# Mutations in a nanobody against a TipAS domain

The target is the TipAS antibiotic-recognition domain-containing protein of Phytohabitans houttuyneae.

Target sequence: MLEVDEWWAGLTEAERELALRHRDDDPLHAEVVRQLYTPGAMWGEPARNGRGVDRWHWAPEVRDFLAGGCE

Starting nanobody, numbered sequentially along the chain: QVQLQESGGGSVQPGGSLTLSCAASGYTDNILVVGWFRQAPGKENEGVAAIFSRGGYITYADSVKGRFTISRDNAKDTVYLRMNSLKPEDTAIYYCASLAYVEDEDLFQYYWGQGTQVTVSS

Predicted structure:
Amino acid sequence: MLEVDEWWAGLTEAERELALRHRDDDPLHAEVVRQLYTPGAMWGEPARNGRGVDRWHWAPEVRDFLAGGCE
Amino acid sequence: QVQLQESGGGSVQPGGSLTLSCAASGYTDNILVVGWFRQAPGKENEGVAAIFSRGGYITYADSVKGRFTISRDNAKDTVYLRMNSLKPEDTAIYYCASLAYVEDEDLFQYYWGQGTQVTVSS
């Protein structure tokens, strides 16, 4: 289970800035996912090619944190 | 693209230990996660353990917690699964798999090794 406060504290300042810049994205670009992925922070849908993952989303609790709960 | 090569499988008696290795090559900087999966005869594929590139997060299936340890040697692009206290129900083909970013397609793809057999029996 992801603890959002611990997730946030474990990010670098640059990673926090990136997360805030993309907080309203839906879906998230894969390049953003590559830089920020932490288990439970985001999830992706099976890609149509059958061999991958596409269409990534913030976990709901992370999205809510980024929208109004972070400092 | 990423290529994965497993090694270290074999036969042991119950209570024994084995260490599996997964050597990655190719565009390894794009790997998001490397994991071990297993498939026993007549059963579905089961996730065993995974180690994530960012933050070194590790997950284990409940059935192996306390007995198996996953680790990574970044200098060699190799992930290990140390398996202790092996039981007959651990008998399976063990697969190394990764999820890695593919820049040209702007998505993540799965890559699989060919599998290595682990057999636990007297």

All structures and changes in binding described here are predicted by computation, and none is measured.

## Arginine at 108

The first variant has arginine in place of Phe108, in the binder's CDR3. The phenylalanine lies against target Ala30, Val33, Arg34 and Trp56, and its backbone hydrogen-bonds to that of target Val53.

With this mutation, the binder is predicted to fall far short of the parent sequence, here the starting design. No reliable complex emerges. Arginine probably suits the site poorly, bringing positive charge into a largely nonpolar patch beside target Arg34.

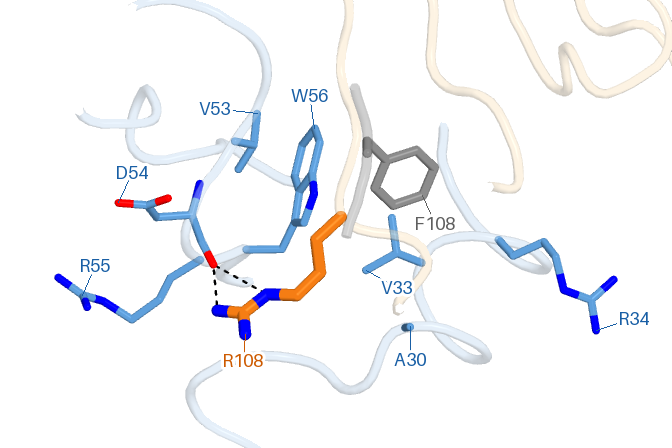
Arginine in place of Phe108 near target Ala30, Val33, Arg34 and Trp56, with the old side chain gray, the new one orange and target residues blue. Here and below, any dashes link polar atoms that lie close in one sampled model; the description keeps to bonds found in a majority of the models.

## Tyrosine at 52

This variant puts tyrosine in place of Phe52, a CDR2 residue resting on target Tyr37 and Pro39.

The mutation makes no appreciable difference to predicted binding, and the parent is kept. Tyrosine touches the same two loop residues, and its added hydroxyl apparently contributes little.

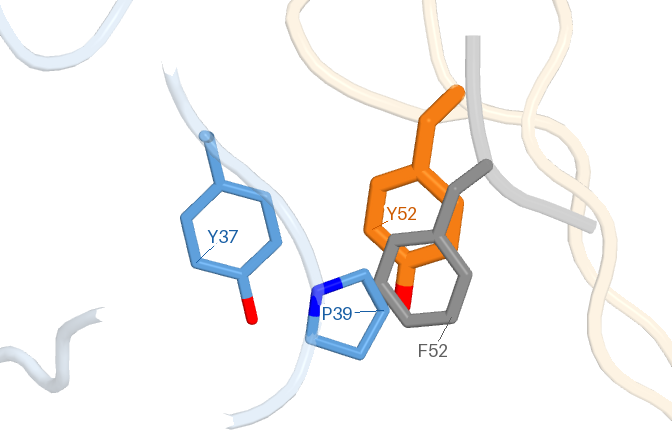
Tyrosine in place of Phe52, beside target Tyr37 and Pro39.

## Arginine at 52, tyrosine at 107

Here arginine in place of Phe52 accompanies tyrosine in place of Leu107, in CDR3. Phe52 covers target Tyr37 and Pro39, while Leu107 only grazes target Ala30, Asn49, Val53 and Asp54.

The computed result is no net change in binding, so the parent stays. Arg52 forms a salt bridge with target Glu15 and hydrogen bonds to target Thr38 and the backbone of Gln35 and Tyr37. Tyr107 remains peripheral. The binder shifts, gaining contacts through its Leu32 and Val33 and losing some through Arg54, Tyr57 and Leu99. The new polar bonds may simply offset the packing given up.

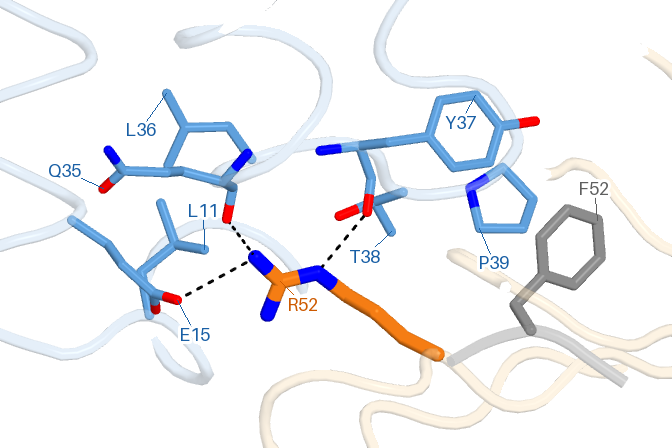
Arginine in place of Phe52, with target Glu15, Gln35, Tyr37, Thr38 and Pro39.

## Tyrosine at 52, threonine at 107, leucine at 110

Tyrosine in place of Phe52 returns, with threonine in place of the lightly engaged Leu107 and leucine in place of Tyr110. The latter, in CDR3, pairs its backbone with target Arg51 and lays its ring along target Gly52 and Val53.

If these mutations are introduced, binding is expected to weaken, and they are dropped. Tyr52 keeps the usual contacts, and new hydrogen bonds join binder Thr107 to the target's Val53 backbone and binder Asp106 to target His29. Leu110 retains the backbone bond but loses the strand packing. That loss is a plausible cause, though it is not isolated.

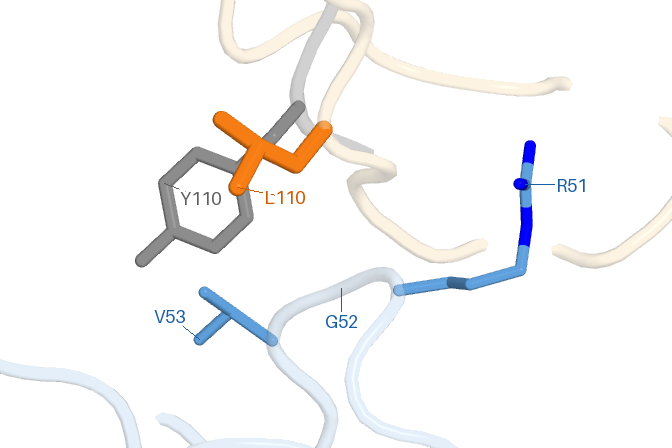
Leucine in place of Tyr110, beside target Arg51, Gly52 and Val53.

## Leucine at 101

This variant carries leucine in place of Tyr101, a CDR3 residue lying on Ala30, Glu31 and Arg34 of a target helix.

According to the prediction, it binds better than the parent, and it becomes the new parent sequence. Leu101 touches only target Arg34. Elsewhere, binder Leu32 gains contact with target Val33 and Trp56, and binder Asp29 gains a backbone hydrogen bond to target Arg34. The smaller side chain may let CDR1 settle closer to the target.

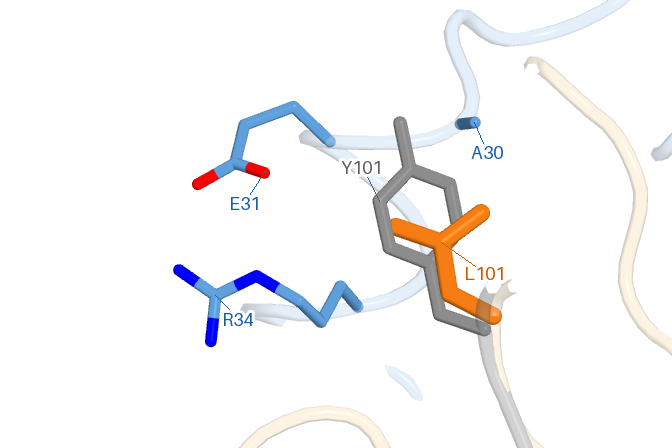
Leucine in place of Tyr101, with target Ala30, Glu31 and Arg34.

## Arginine at 29, glycine at 30, leucine at 109

CDR1 receives arginine in place of Asp29 and glycine in place of Asn30, and CDR3 receives leucine in place of Gln109. Asp29 has the backbone bond to target Arg34, which Asn30 just brushes. Gln109 now makes only slight contact with target Arg51 and Gly52.

This binder is a stronger predicted hit, and all three mutations carry forward. Leu109 packs against target Arg51, whose long side chain offers a nonpolar surface. Gly30 stays marginal, and Arg29 brings a like charge near target Arg34, which would ordinarily be unfavorable. The leucine offers the readiest explanation, but the credit cannot be divided.

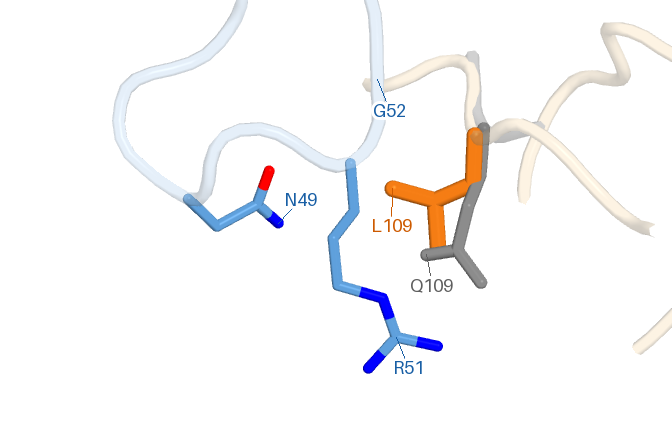
Leucine in place of Gln109, near target Asn49, Arg51 and Gly52.

## Glutamate at 106, phenylalanine at 110

The mutations, both in CDR3, are glutamate in place of Asp106 and phenylalanine in place of Tyr110. Asp106 touches target Ala30 and hydrogen-bonds to its backbone. Tyr110 now covers target Arg51 as well as Gly52 and Val53.

With both in place, the modelled binder underperforms the parent, which is retained. Glu106 trades target Ala30 for packing and a hydrogen bond with target His29, while Phe110 preserves the tyrosine's contacts. Either the trade or the missing hydroxyl could be responsible.

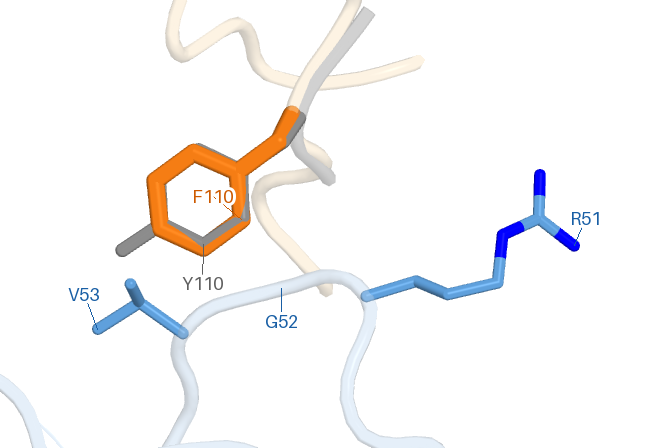
Phenylalanine in place of Tyr110, with target Arg51, Gly52 and Val53.

## Asparagine at 27, leucine at 52, phenylalanine at 99

This variant combines asparagine in place of Tyr27 (CDR1), leucine in place of Phe52 and phenylalanine in place of Leu99 (CDR3). Tyr27 skims target Arg34, Phe52 meets target Tyr37 and Pro39, and Leu99 sits on target Val53 and Trp56.

Together they make predicted binding far worse and are discarded. Leu52 and Phe99 keep the same partners, while Asn27 has no lasting contact. Binder Leu32 loses target Trp56, and binder Arg54 loses target Tyr37 and a hydrogen bond to the Gly10 backbone. A bulkier residue at 99 may displace its neighbors, although no variant tests it alone.

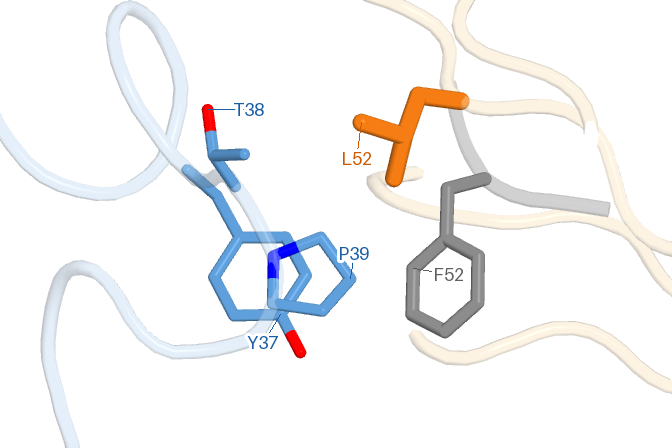
Leucine in place of Phe52, beside target Tyr37, Thr38 and Pro39.

## Tyrosine at 29, glutamine at 110

The binder takes tyrosine in place of Arg29, which lies near target Arg34, and glutamine in place of Tyr110, which spans target Arg51 to Val53.

What follows is a predicted impairment of binding, and the parent stands. Tyr29 packs and hydrogen-bonds with target Glu31 and Arg34, but Gln110 holds no steady contact. Binder Leu32, Arg54 and Leu101 also each lose a packing partner. The gains at the helix seem insufficient to repay these losses.

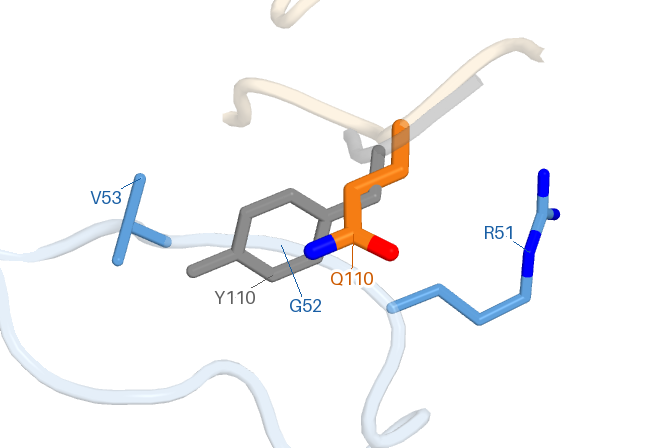
Glutamine in place of Tyr110, near target Arg51, Gly52 and Val53.

## Proline at 30, valine at 101, aspartate at 108

This variant has proline in place of Gly30, valine in place of Leu101 and aspartate in place of Phe108. Gly30 grazes target Arg34, Leu101 leans on it, and Phe108 contacts target Ala30, Val33 and Trp56.

If all three are introduced, binding is expected to weaken greatly, so none is kept. The complex cannot be modelled with confidence. Placing a charge in the phenylalanine's nonpolar site is a likely cause, though the rigid proline and shorter valine may contribute.

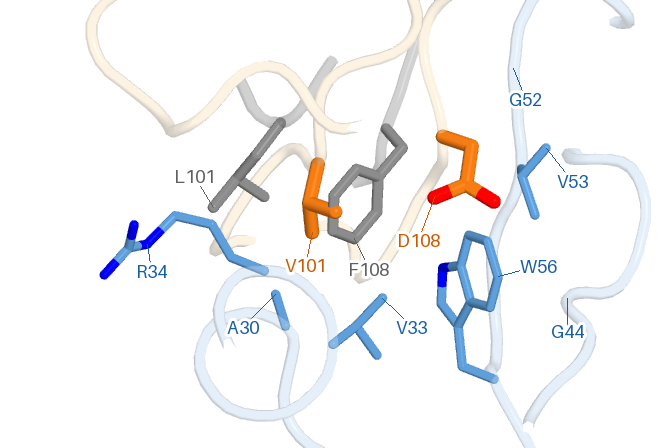
Aspartate in place of Phe108 and valine in place of Leu101, overlaid on the parent's pose near target Ala30, Val33, Arg34 and Trp56.

## Glycine at 57, aspartate at 102

The mutations are glycine in place of Tyr57 (CDR2) and aspartate in place of Val102 (CDR3). Tyr57 rests on target Thr38 and Pro39, whereas Val102 has no persistent partner.

The variant is predicted to bind better and becomes the parent sequence. Neither new residue steadily touches the target. Binder Phe108 regains target Arg34, and binder Asp106 loses its packing against target Ala30. These contacts do not readily explain the gain, but they suggest that the ring at 57 is dispensable.

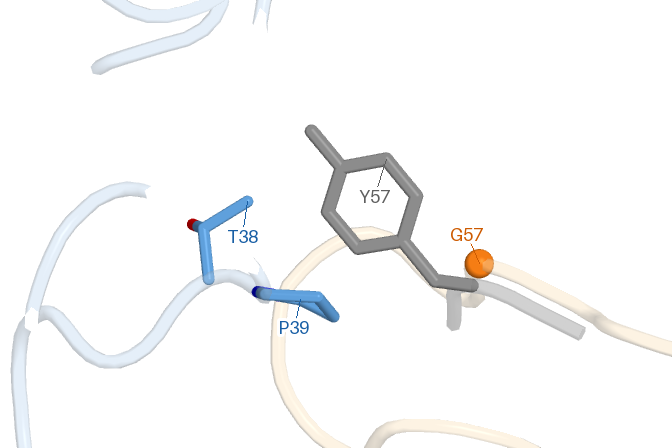
Glycine in place of Tyr57, beside target Thr38 and Pro39.

## Tyrosine at 101, glutamate at 109

Tyrosine in place of Leu101 restores the starting residue, alongside glutamate in place of Leu109. The leucines lie against target Arg34 and Arg51, respectively.

This binder is a far weaker predicted hit, and both leucines stay. Tyr101 contacts target Ala30 instead of Arg34, and Glu109 only skirts target Asn49, Arg51 and Gly52, forming no salt bridge. Binder Arg29 loses its backbone bond to target Arg34, and binder Tyr110 its packing on target Arg51. Both target arginines appear better served by leucine, as the earlier single mutation at 101 suggests for Arg34.

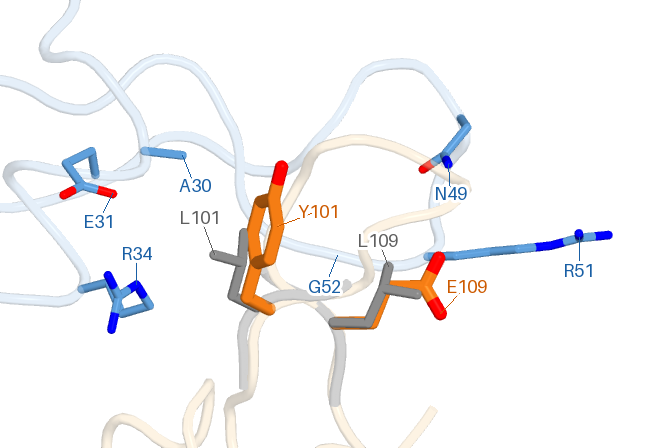
Tyrosine in place of Leu101 and glutamate in place of Leu109, with target Ala30, Arg34, Asn49 and Arg51.

## Valine at 105, serine at 110

CDR3 receives valine in place of Glu105, which brushes target Asn49, and serine in place of Tyr110, which covers target Arg51, Gly52 and Val53.

So changed, the binder is computed to fall well below the parent and is set aside. Val105 has no stable contact, and Ser110 scarcely reaches target Gly52. Both the ring's packing and the backbone bond to target Arg51 are gone, which probably matters more than the peripheral change at 105.

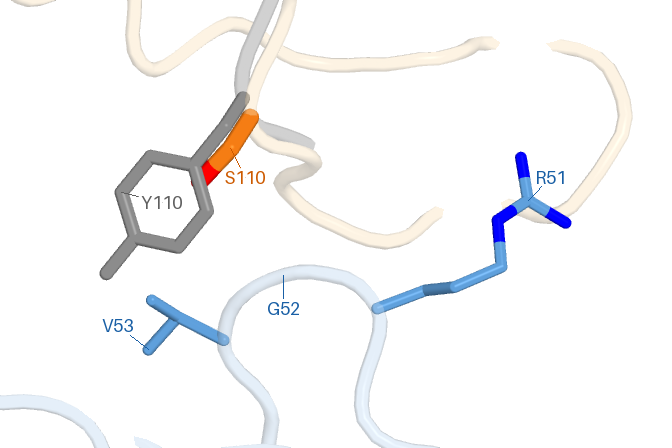
Serine in place of Tyr110, with target Arg51, Gly52 and Val53.

## Glutamate at 32, threonine at 106

This variant has glutamate in place of Leu32 and threonine in place of Asp106. Leu32, in CDR1, contacts target Tyr37 and Trp56. Asp106 now lies only loosely by target His29 and Ala30.

The pair makes predicted binding much worse, and the parent is unchanged. No dependable binding pose is found. A carboxylate would be costly to bury against two aromatic rings, making position 32 the likelier cause.

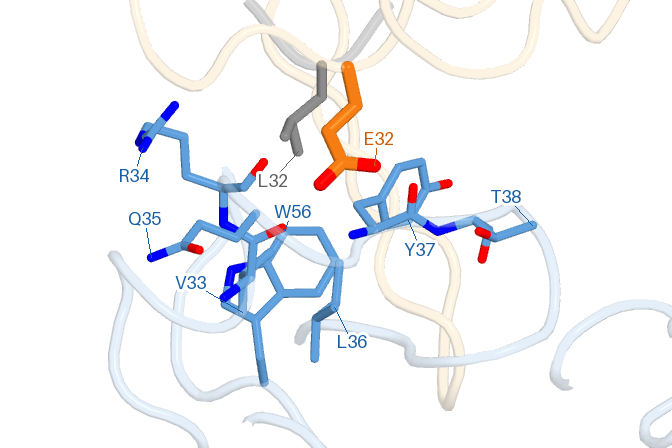
Glutamate in place of Leu32, overlaid on the parent's pose near target Val33, Tyr37 and Trp56.

## Serine at 32, tryptophan at 52

Serine in place of Leu32 is paired with tryptophan in place of Phe52. Both original residues touch target Tyr37, with Leu32 also reaching target Trp56 and Phe52 target Pro39.

The modelled consequence is a large impairment of binding, and neither mutation is adopted. Trp52 keeps both partners, and binder Leu101 gains target Ala30, but Ser32 loses target Trp56 and only grazes Tyr37. Serine seems too small and polar to bridge the two rings, although the tryptophan's bulk could also play a part.

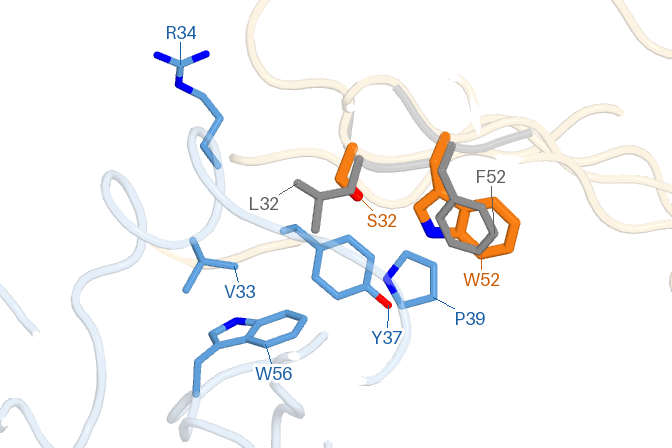
Serine in place of Leu32 and tryptophan in place of Phe52, with target Tyr37, Pro39 and Trp56.

## Asparagine at 32, leucine at 52 and 108

The variant carries asparagine in place of Leu32 and leucine in place of both Phe52 and Phe108. Between them, the original residues cover target Ala30, Val33, Arg34, Tyr37, Pro39 and Trp56.

The prediction has it binding far worse, with no trustworthy pose, and the parent remains. Removing two rings and making position 32 polar probably strips away too much nonpolar contact. Whether leucine alone could serve at 108 is unresolved.

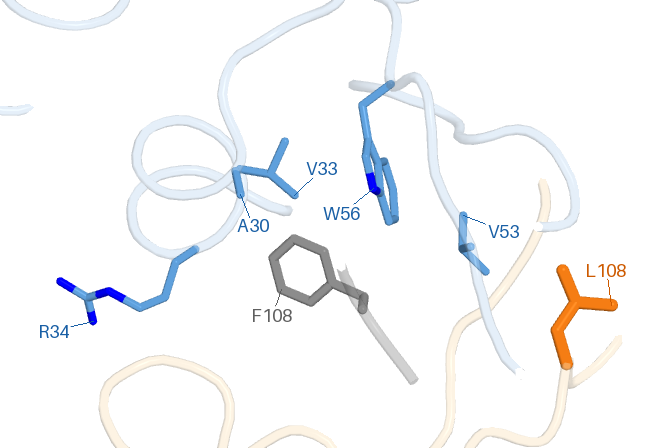
Leucine in place of Phe108, overlaid on the parent's pose among target Ala30, Val33, Arg34, Val53 and Trp56.

## Arginine at 109

This variant puts arginine in place of Leu109, which lies along target Arg51.

It is a weaker predicted hit than the parent and is not kept. Arg109 still touches target Arg51 and adds a hydrogen bond to its backbone, but two positive charges now sit close together, and binder Tyr110 loses its packing there. Repulsion and lost packing probably outweigh the added bond.

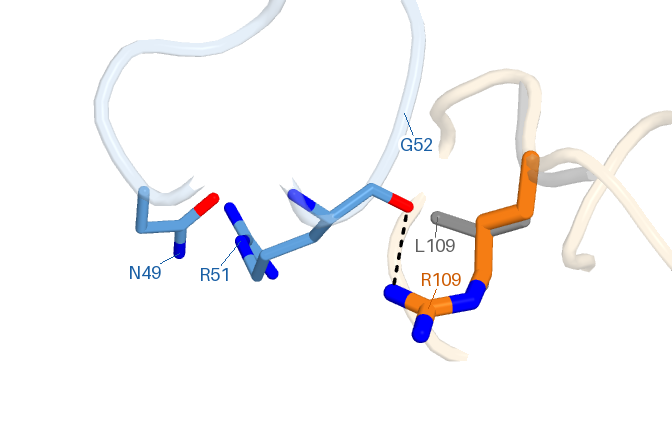
Arginine in place of Leu109, near target Asn49, Arg51 and Gly52.

## The resulting design and the target's preferences

The best design overall carries Arg29, Gly30, Gly57, Leu101, Asp102 and Leu109. It is predicted to bind far better than the starting nanobody, with moderate confidence in the modelled interface.

Final sequence: QVQLQESGGGSVQPGGSLTLSCAASGYTRGILVVGWFRQAPGKENEGVAAIFSRGGGITYADSVKGRFTISRDNAKDTVYLRMNSLKPEDTAIYYCASLALDEDEDLFLYYWGQGTQVTVSS

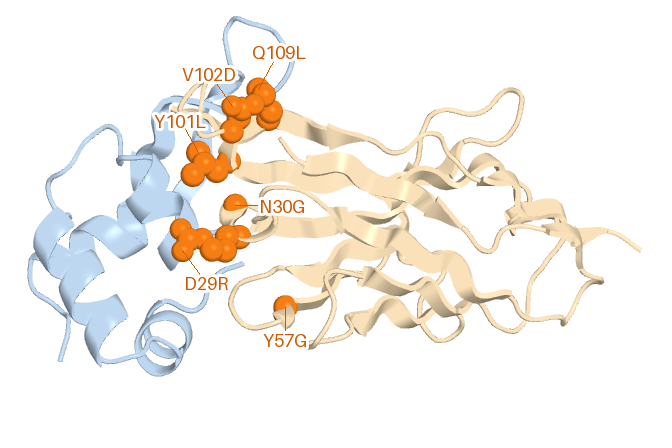
The final complex, with the target pale blue, the binder pale orange and side chains that differ from the start shown as orange spheres.

The predictions favor a nonpolar core around target Val33, Tyr37, Val53 and Trp56, supplied by binder Leu32, Leu99 and Phe108. Charge at 108 and polar residues at 32 are best avoided, and extra bulk at 99 is suspect, though only arginine at 108 is tested alone.

Along target Arg51 to Val53, they favor binder Tyr110, with its backbone pairing and ring packing. Every variant replacing it fares worse, always in company with other mutations. Against target Arg34 and Arg51, they favor leucine at binder positions 101 and 109, rather than tyrosine at the first or a charged residue at the second.

At the target's Tyr37 to Pro39 loop, binder position 52 accepts phenylalanine or tyrosine, and possibly arginine in a shifted pose, while position 57 appears to need no side chain. Binder Arg54, never mutated, supplies a salt bridge to target Glu15. Overall, the predictions favor preserving well-fitted nonpolar contacts over adding hydrogen bonds at their expense.